Let's begin with the surface the binder covers. Our target is a neutral zinc metallopeptidase from Alphaproteobacteria, and the site is built mostly from helices and loops. It offers a cluster of acidic side chains, a helix lined with histidines, and a stretch of hydrophobic residues.

Here is the target sequence: MARKIANAPSTAEMEAMARTALDRLPGRFTAQMGEIVLLVEEWPDKALLEGFGIENPLGLTGVYEGLPLTERSIEHSGTMPDRIRLFRRPILDEWAERGNETLEHLVAHVVIHEVGHHFGLSDEDMHALEDMAG

The binder is a nanobody, and it starts like this: DVQLVESGGGLVQAGGSLRLSCAASGFSDEDYTMYWGRQAPGKGREWVSFIRWSGGLTAYASSVKGRFTISRDNAKNTLYLQMNNLKPEDTALYYCAKAYSSISVLYPDSWGQGTQVTVSS

A model of the two together, with the target as the first chain:
Amino acid sequence: MARKIANAPSTAEMEAMARTALDRLPGRFTAQMGEIVLLVEEWPDKALLEGFGIENPLGLTGVYEGLPLTERSIEHSGTMPDRIRLFRRPILDEWAERGNETLEHLVAHVVIHEVGHHFGLSDEDMHALEDMAG
Amino acid sequence: DVQLVESGGGLVQAGGSLRLSCAASGFSDEDYTMYWGRQAPGKGREWVSFIRWSGGLTAYASSVKGRFTISRDNAKNTLYLQMNNLKPEDTALYYCAKAYSSISVLYPDSWGQGTQVTVSS
Repeated sequence: MARKIANAPSTAEMEAMARTALDRLPGRFTAQMGEIVLLVEEWPDKALLEGFGIENPLGLTGVYEGLPLTERSIEHSGTMPDRIRLFRRPILDEWAERGNETLEHLVAHVVIHEVGHHFGLSDEDMHALEDMAG
Repeated sequence: DVQLVESGGGLVQAGGSLRLSCAASGFSDEDYTMYWGRQAPGKGREWVSFIRWSGGLTAYASSVKGRFTISRDNAKNTLYLQMNNLKPEDTALYYCAKAYSSISVLYPDSWGQGTQVTVSS
């Protein structure tokens, strides 16, 4: 059965799904993260799409924004918090196209991938995080 | 596990064409995004193009749009990148990759060893 966007979770509901995924991360990973601001927006903005070279906004489900690990120290964590921005419409579009998993699972996986890639986690660490999310 | 094997790289004159292939195996089912990335000498990795499993969405980095075409043959479990009007700036190690979601990631779940493309002026 095809899913309808009119029955899909709100931005607030998607934010709750994403927050749950972050809260499930093991402490050894969260000690490296500091405070993270989580935002759910309907669409990626034009400047962001242009920065990635993406013409179709459906192609960008989320981004992680913050200083690279190489440019900061945990001891200098008084800087601006990192941000995870999720884009609701692209996420819902990919979810409907897949048709084989819950939205909660897709959102959790997107969040975990954004965190893991930003902090340069190994493939083994990424797999461990994915197994815990599942 | 997933294995990704790239082929089709080589030396080509500027303005020429190459077609890269990525043979994928170990896929259990399904609905992952596949993409091509590249890494030029002394530079970081950059994404080039992606295609959702269904073929419903393709995307290209602005540096290659209009010159490169991504496609897949799901029956052969093979991803392709047709590269036309090649430029010296396209010289790089090209790798295919699998990711769980569209382009939100610069670091795939799985990737191959890559195939070298060298474009001479």

Numbering runs sequentially along each chain, with no antibody scheme. Every structure and ranking here comes from computation, and no affinity has been measured.

In the starting model, the nanobody's CDR2 loop faces the acidic cluster, where its Arg52 forms salt bridges with target Asp93 and Glu97. In CDR3, Tyr100 rests against target Arg98, His109 and His113, while framework Trp47 meets target Phe52 and Ile54. We make each mutant from the best design so far, the working design, and compare the two.

## Mutant 1

We start with S102T and L106D in CDR3, and the pair ranks worse. Binder Ser102 hydrogen-bonds to target Thr61 and Glu94, whereas binder Leu106 has no consistent partner. The mutant cannot be placed reliably on the target, so we can't tell whether the added methyl or the new charge is responsible. We keep the starting design.

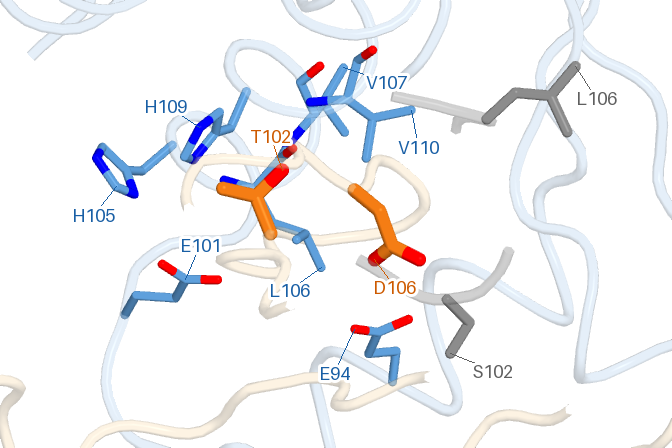
L106D and S102T are overlaid on the earlier pose near target Glu94 and His109, with old side chains gray, new ones orange and target residues blue. The close-ups each come from a single predicted structure, whose polar contacts are dashed; the text goes by what most predictions agree on, which may be fewer bonds.

## Mutant 2

Next, Y100D, I103S and S104I come out behind in the prediction. Binder Ile103 and Ser104 only graze the target, but Tyr100 lays its ring against an arginine and histidines. A small aspartate plausibly can't fill that role, though the new pose is too uncertain to show it. Nothing carries forward.

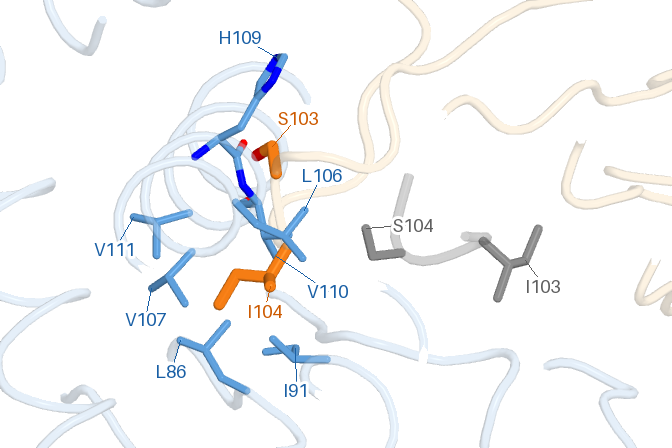
S104I and I103S are laid onto the earlier pose, beside target His109 and Val110.

## Mutant 3

With G55I, S104R and Y107F, the mutant is inferior by the score, and we leave it. Binder Tyr107 meets target His117 through packing and a backbone hydrogen bond, both of which phenylalanine could retain. Bulk in place of the lightly touching Gly55 and Ser104 is a likelier culprit, but we have no dependable pose to check.

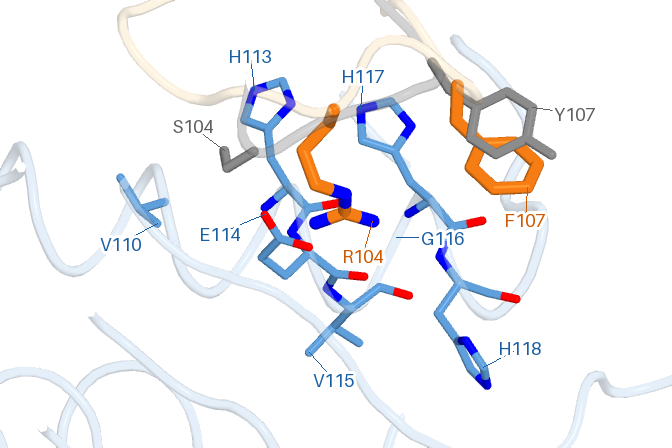
S104R and Y107F appear on the earlier pose, with target His113, Glu114 and His117.

## Mutant 4

Combining Y100I with S104F ranks worse, again without a trustworthy placement. Isoleucine removes the flat ring that lies against target Arg98 and His109, while phenylalanine may crowd the space near target Leu60 and Glu114. Either could hurt, and the starting design stays.

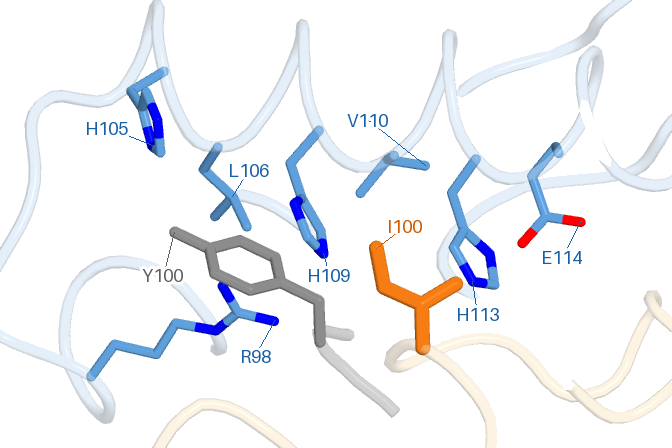
Y100I is shown with target Arg98, His109 and His113.

## Mutant 5

Now take S54Q, V105L and P108A, which rank about level with the working design. Binder Gln54 gives up serine's hydrogen bond to target Glu97, so that bond appears dispensable here. Binder Leu105, like valine, finds no steady partner, and Ala108, like proline, just brushes target His117. We adopt none of them.

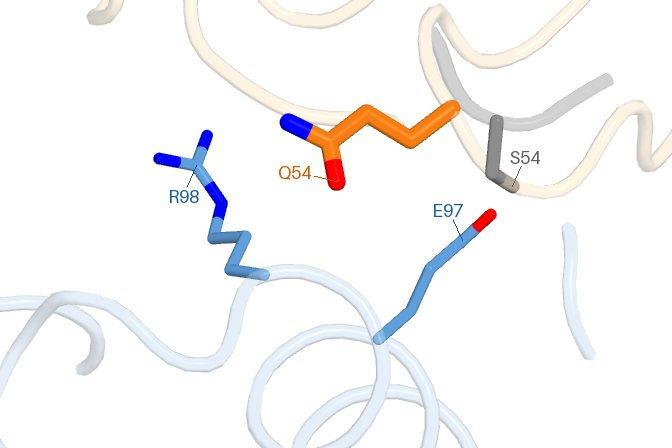
S54Q sits beside target Glu97 and Arg98.

## Mutant 6

The replacements D31K, V105P and Y107S come out ahead in the prediction. Where valine had no lasting contact, binder Pro105 nestles against target Phe52 and Ile54, a natural setting for a nonpolar ring. In CDR1, Lys31 trades aspartate's hydrogen bond to target Asn100 for hydrogen bonding with target Arg98. Binder Ser107 keeps tyrosine's contacts with target His117. We can't divide the credit, and all three enter the working design.

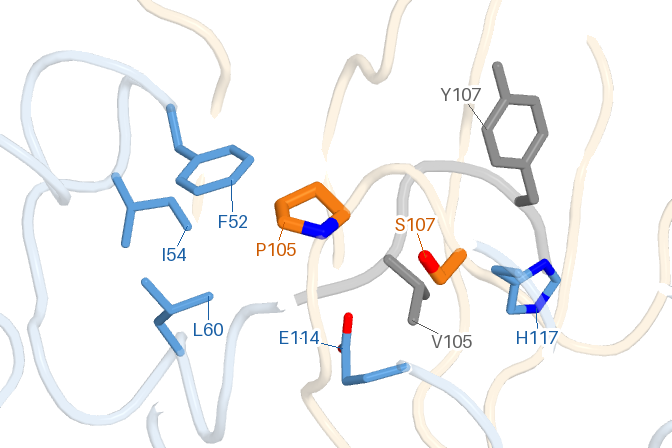
V105P and Y107S are seen with target Phe52, Ile54 and His117, the old binder overlaid on the new pose.

## Mutant 7

Together, R52K, Y100L and P108E rank far worse and are dropped. Binder Arg52 bridges target Asp93 and Glu97 while hydrogen-bonding to the backbone of target Leu58. Lysine keeps the charge but lacks the broad guanidinium group that probably allows this. However, the binder also loses its ring beside target His109 and a proline near target His117, and no reliable pose emerges to separate the effects.

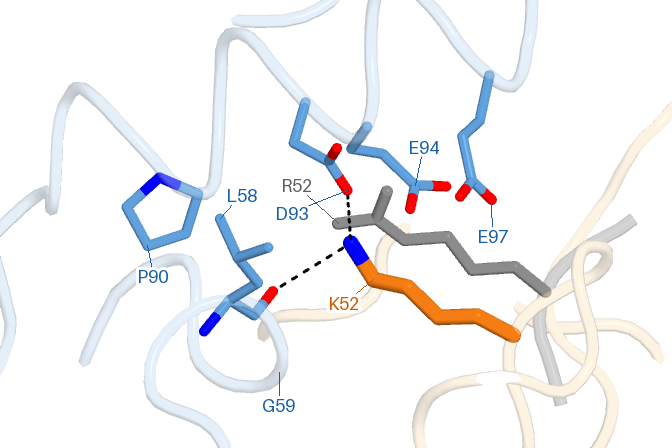
R52K is drawn with target Leu58, Asp93, Glu94 and Glu97.

## Mutant 8

G56S, S101V and S102T give a mutant that is superior by the score. Binder Ser56 adds a hydrogen bond to target Glu97, where glycine had no steady contact. Val101 turns a glancing touch into packing against target Glu94, Leu106, His109 and Val110, a partly hydrophobic recess that seems to suit its methyl groups. Binder Thr102 bonds to target Glu94 through both side chain and backbone.

Notice that S102T also appeared in mutant 1, so a losing combination needn't condemn each member. All three replacements carry forward.

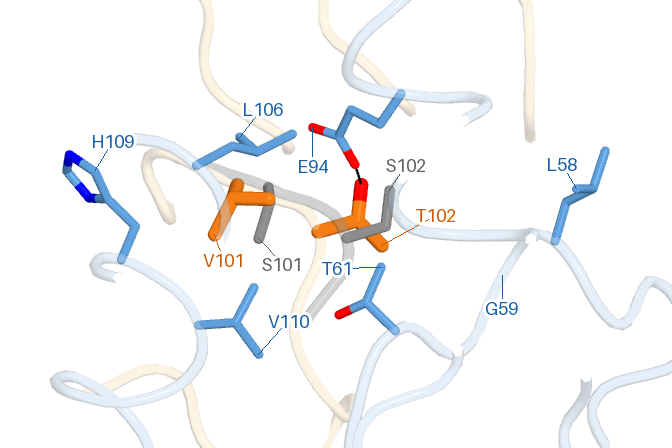
S102T and S101V are shown among target Thr61, Glu94, Leu106, His109 and Val110.

## Mutant 9

Try V101P, T102L and L106N, and the design falls behind in the prediction. Of valine's packing partners, binder Pro101 retains only target Val110. Leu102 has no hydroxyl and loses threonine's hydrogen bonds to target Glu94. Binder Asn106 gains packing against target Phe52, apparently too little compensation, so the working design stands.

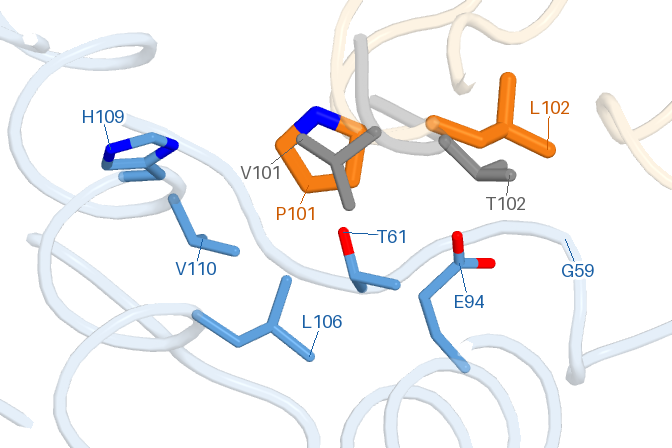
V101P and T102L appear with target Thr61, Glu94 and Val110.

## Mutant 10

Next come S28T, W53H and L106D, and they rank better. Binder Leu106 only skimmed target Phe52; Asp106 packs against it and makes a backbone hydrogen bond to target His117. That suggests a better-seated loop more than a role for the charge. Binder position 28 stays out of contact, His53 loses tryptophan's packing with target Glu97, and the unchanged Ser110 gains a hydrogen bond to target His127. We keep the whole set, including L106D, the other half of mutant 1.

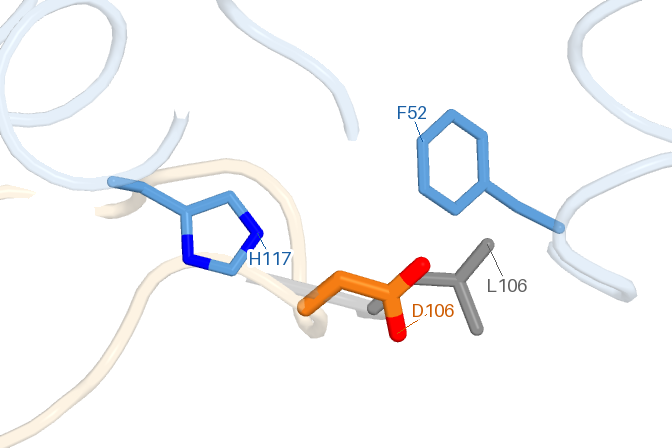
L106D is pictured with target Phe52 and His117.

## Mutant 11

T33I, R52E and D106N prove far inferior by the score. Binder Arg52 by now forms salt bridges with target Asp93, Glu94 and Glu97, so we would expect glutamate to be repelled. That remains an inference: the mutant has no convincing pose, and it also alters binder Thr33, near target Glu94, and Asp106, against target Phe52. We discard it.

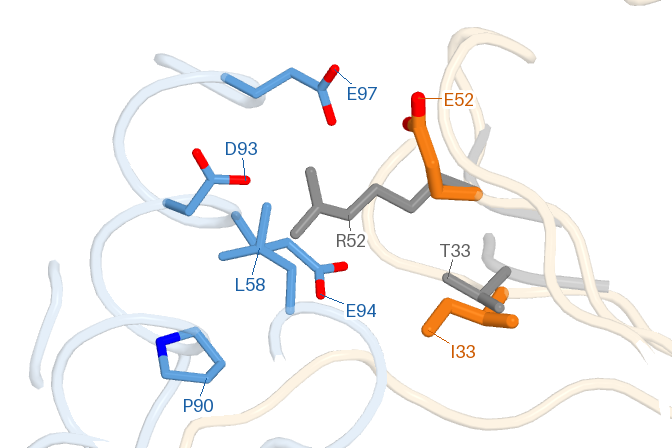
R52E and T33I are superposed on the earlier pose, facing target Asp93, Glu94 and Glu97.

## Mutant 12

Over in CDR1, D29F and E30N come out ahead in the prediction. Neither position holds a steady contact before or after, so their own contacts don't explain the gain. Elsewhere, binder His53, Leu57 and Asp109 pick up packing with target Glu97, Gly59 and Met126, respectively, while binder Lys31 and Ser110 give up some hydrogen bonding. This becomes the working design.

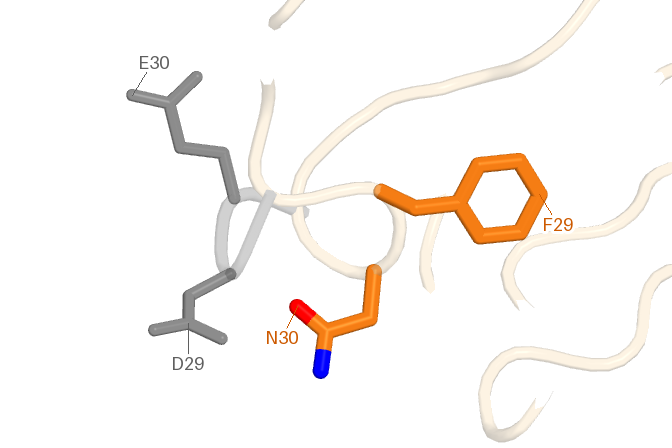
D29F and E30N are shown with the old binder laid onto the new pose and no target residue near enough to draw.

## Mutant 13

The pair K31Q and R52N ranks far worse. Binder Gln31 preserves the backbone hydrogen bond to target Arg98, which points our suspicion toward position 52. There, short, neutral asparagine exchanges arginine's salt bridges for a hydrogen bond to target Glu97. Binder Thr102 also lets go of target Glu94, so the disruption seems to reach CDR3. Neither replacement stays.

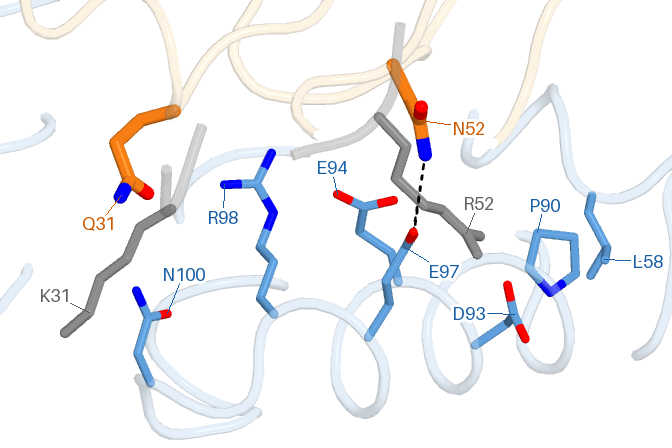
R52N and K31Q are drawn with target Asp93, Glu94, Glu97 and Arg98.

## Mutant 14

With S54T, S56G and I103L, the mutant lands far behind in the prediction. Binder Thr54 still hydrogen-bonds to target Glu97, and Leu103 still leans on target His113. Gly56 forfeits serine's bond to that glutamate, and binder Leu57 slips off target Gly59. These modest changes don't fully account for so large a drop. The working design is unchanged.

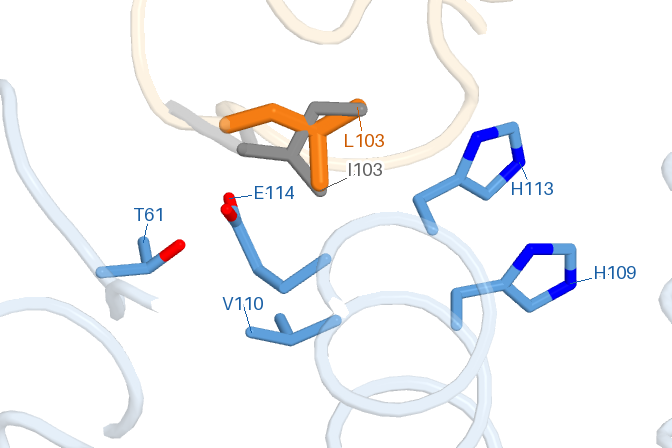
I103L sits near target His109, His113 and Glu114.

## Mutant 15

T33H, R52L and T102Y rank far worse, and the nanobody takes a different pose. Binder Leu52 now touches target Glu41, His33 bonds to target Glu65 and Arg85, and Tyr102 lies against target Leu48, Phe52, Val63 and Glu65. Those new contacts seem a poor exchange for the hold that arginine and threonine had on the acidic cluster. We set this one aside.

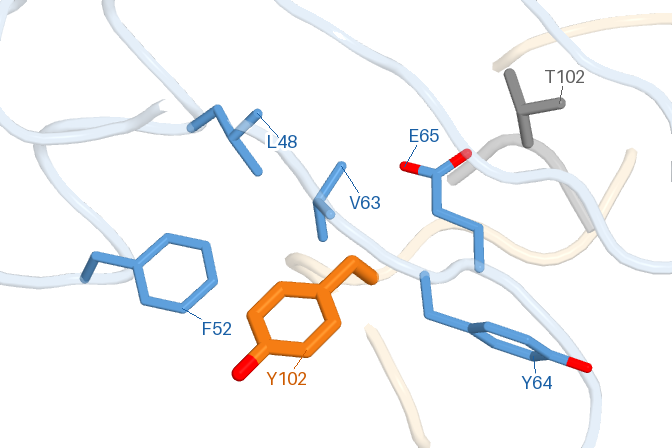
T102Y is shown with target Leu48, Phe52, Val63 and Glu65, the old binder overlaid on the new pose.

## Mutant 16

The combination S54H, Y100L and D106Y is far inferior by the score. In the working design, Tyr100 spans target Arg98, Glu101, His105, Leu106 and His109, and hydrogen-bonds to that glutamate. Leucine keeps only the backbone bond to target Arg98 and packing with His109. Binder His54 also loses the bond to target Glu97, and Tyr106 leaves target His117 for Phe52. The blame may be shared, and we keep none.

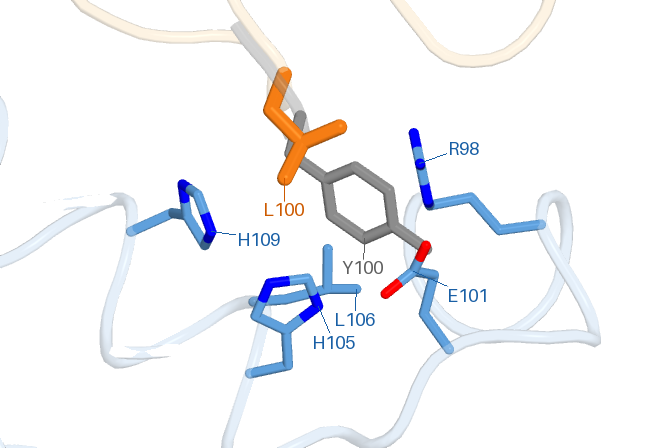
Y100L appears beside target Arg98, Glu101, His105 and His109.

## Mutant 17

H53R with K98H ranks worse. Binder His53 rests against target Glu97 and Arg98; arginine there brings a positive charge close to the target's own arginine. Meanwhile, replacing binder Lys98 removes its salt bridge to target Glu130. Both look like poorer charge matches, and neither carries forward.

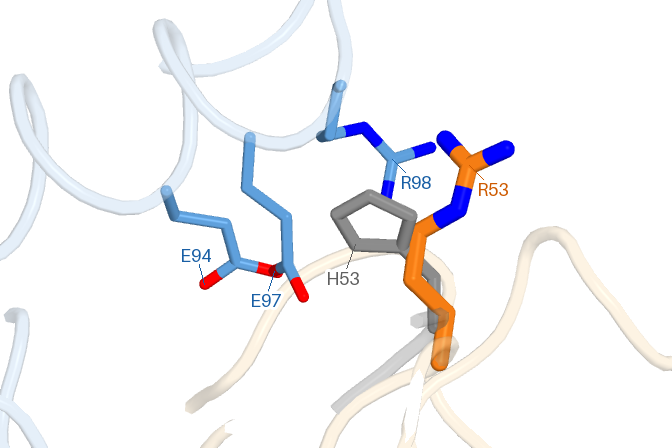
H53R is seen with target Glu94, Glu97 and Arg98.

## What the predictions favor

So the best design overall is mutant 12, which ranks far better than the start. It carries S28T, D29F, E30N, D31K, W53H, G56S, S101V, S102T, V105P, L106D and Y107S. Its interface is predicted with confidence, though whether it really binds is unknown.

Here is its sequence: DVQLVESGGGLVQAGGSLRLSCAASGFTFNKYTMYWGRQAPGKGREWVSFIRHSGSLTAYASSVKGRFTISRDNAKNTLYLQMNNLKPEDTALYYCAKAYVTISPDSPDSWGQGTQVTVSS

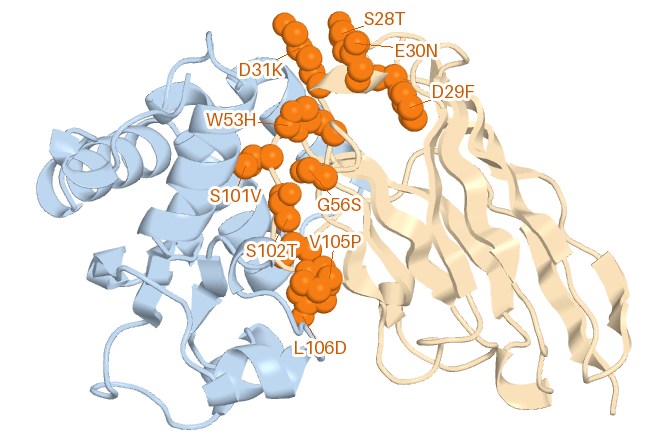
The whole final complex shows the target in pale blue and the binder in pale orange, with side chains that differ from the start as orange spheres.

What should you take away? Since replacements always come in groups, our lessons about single positions are inferences. At the target's acidic cluster, the predictions favor arginine at binder position 52, supported by small hydroxyl side chains at 54, 56 and 102. Along the histidine-bearing helix, they favor binder tyrosine at 100 and a compact hydrophobic residue, valine, at 101. Further along CDR3, Pro105 covers target Phe52 and Ile54, Asp106 offers its backbone to target His117, and at the loop's base Lys98 pairs with target Glu130.

As for what to avoid, every mutant that replaces binder Arg52 ranks far worse, even the one with lysine. Every mutant that removes binder Tyr100 or enlarges Ser104 falls behind, as do those with a bulky residue at 102 or an arginine at 53, beside target Arg98. In these predictions, the target favors a binder that meets its acids with arginine and hydroxyls, and its hydrophobic patches with compact nonpolar side chains.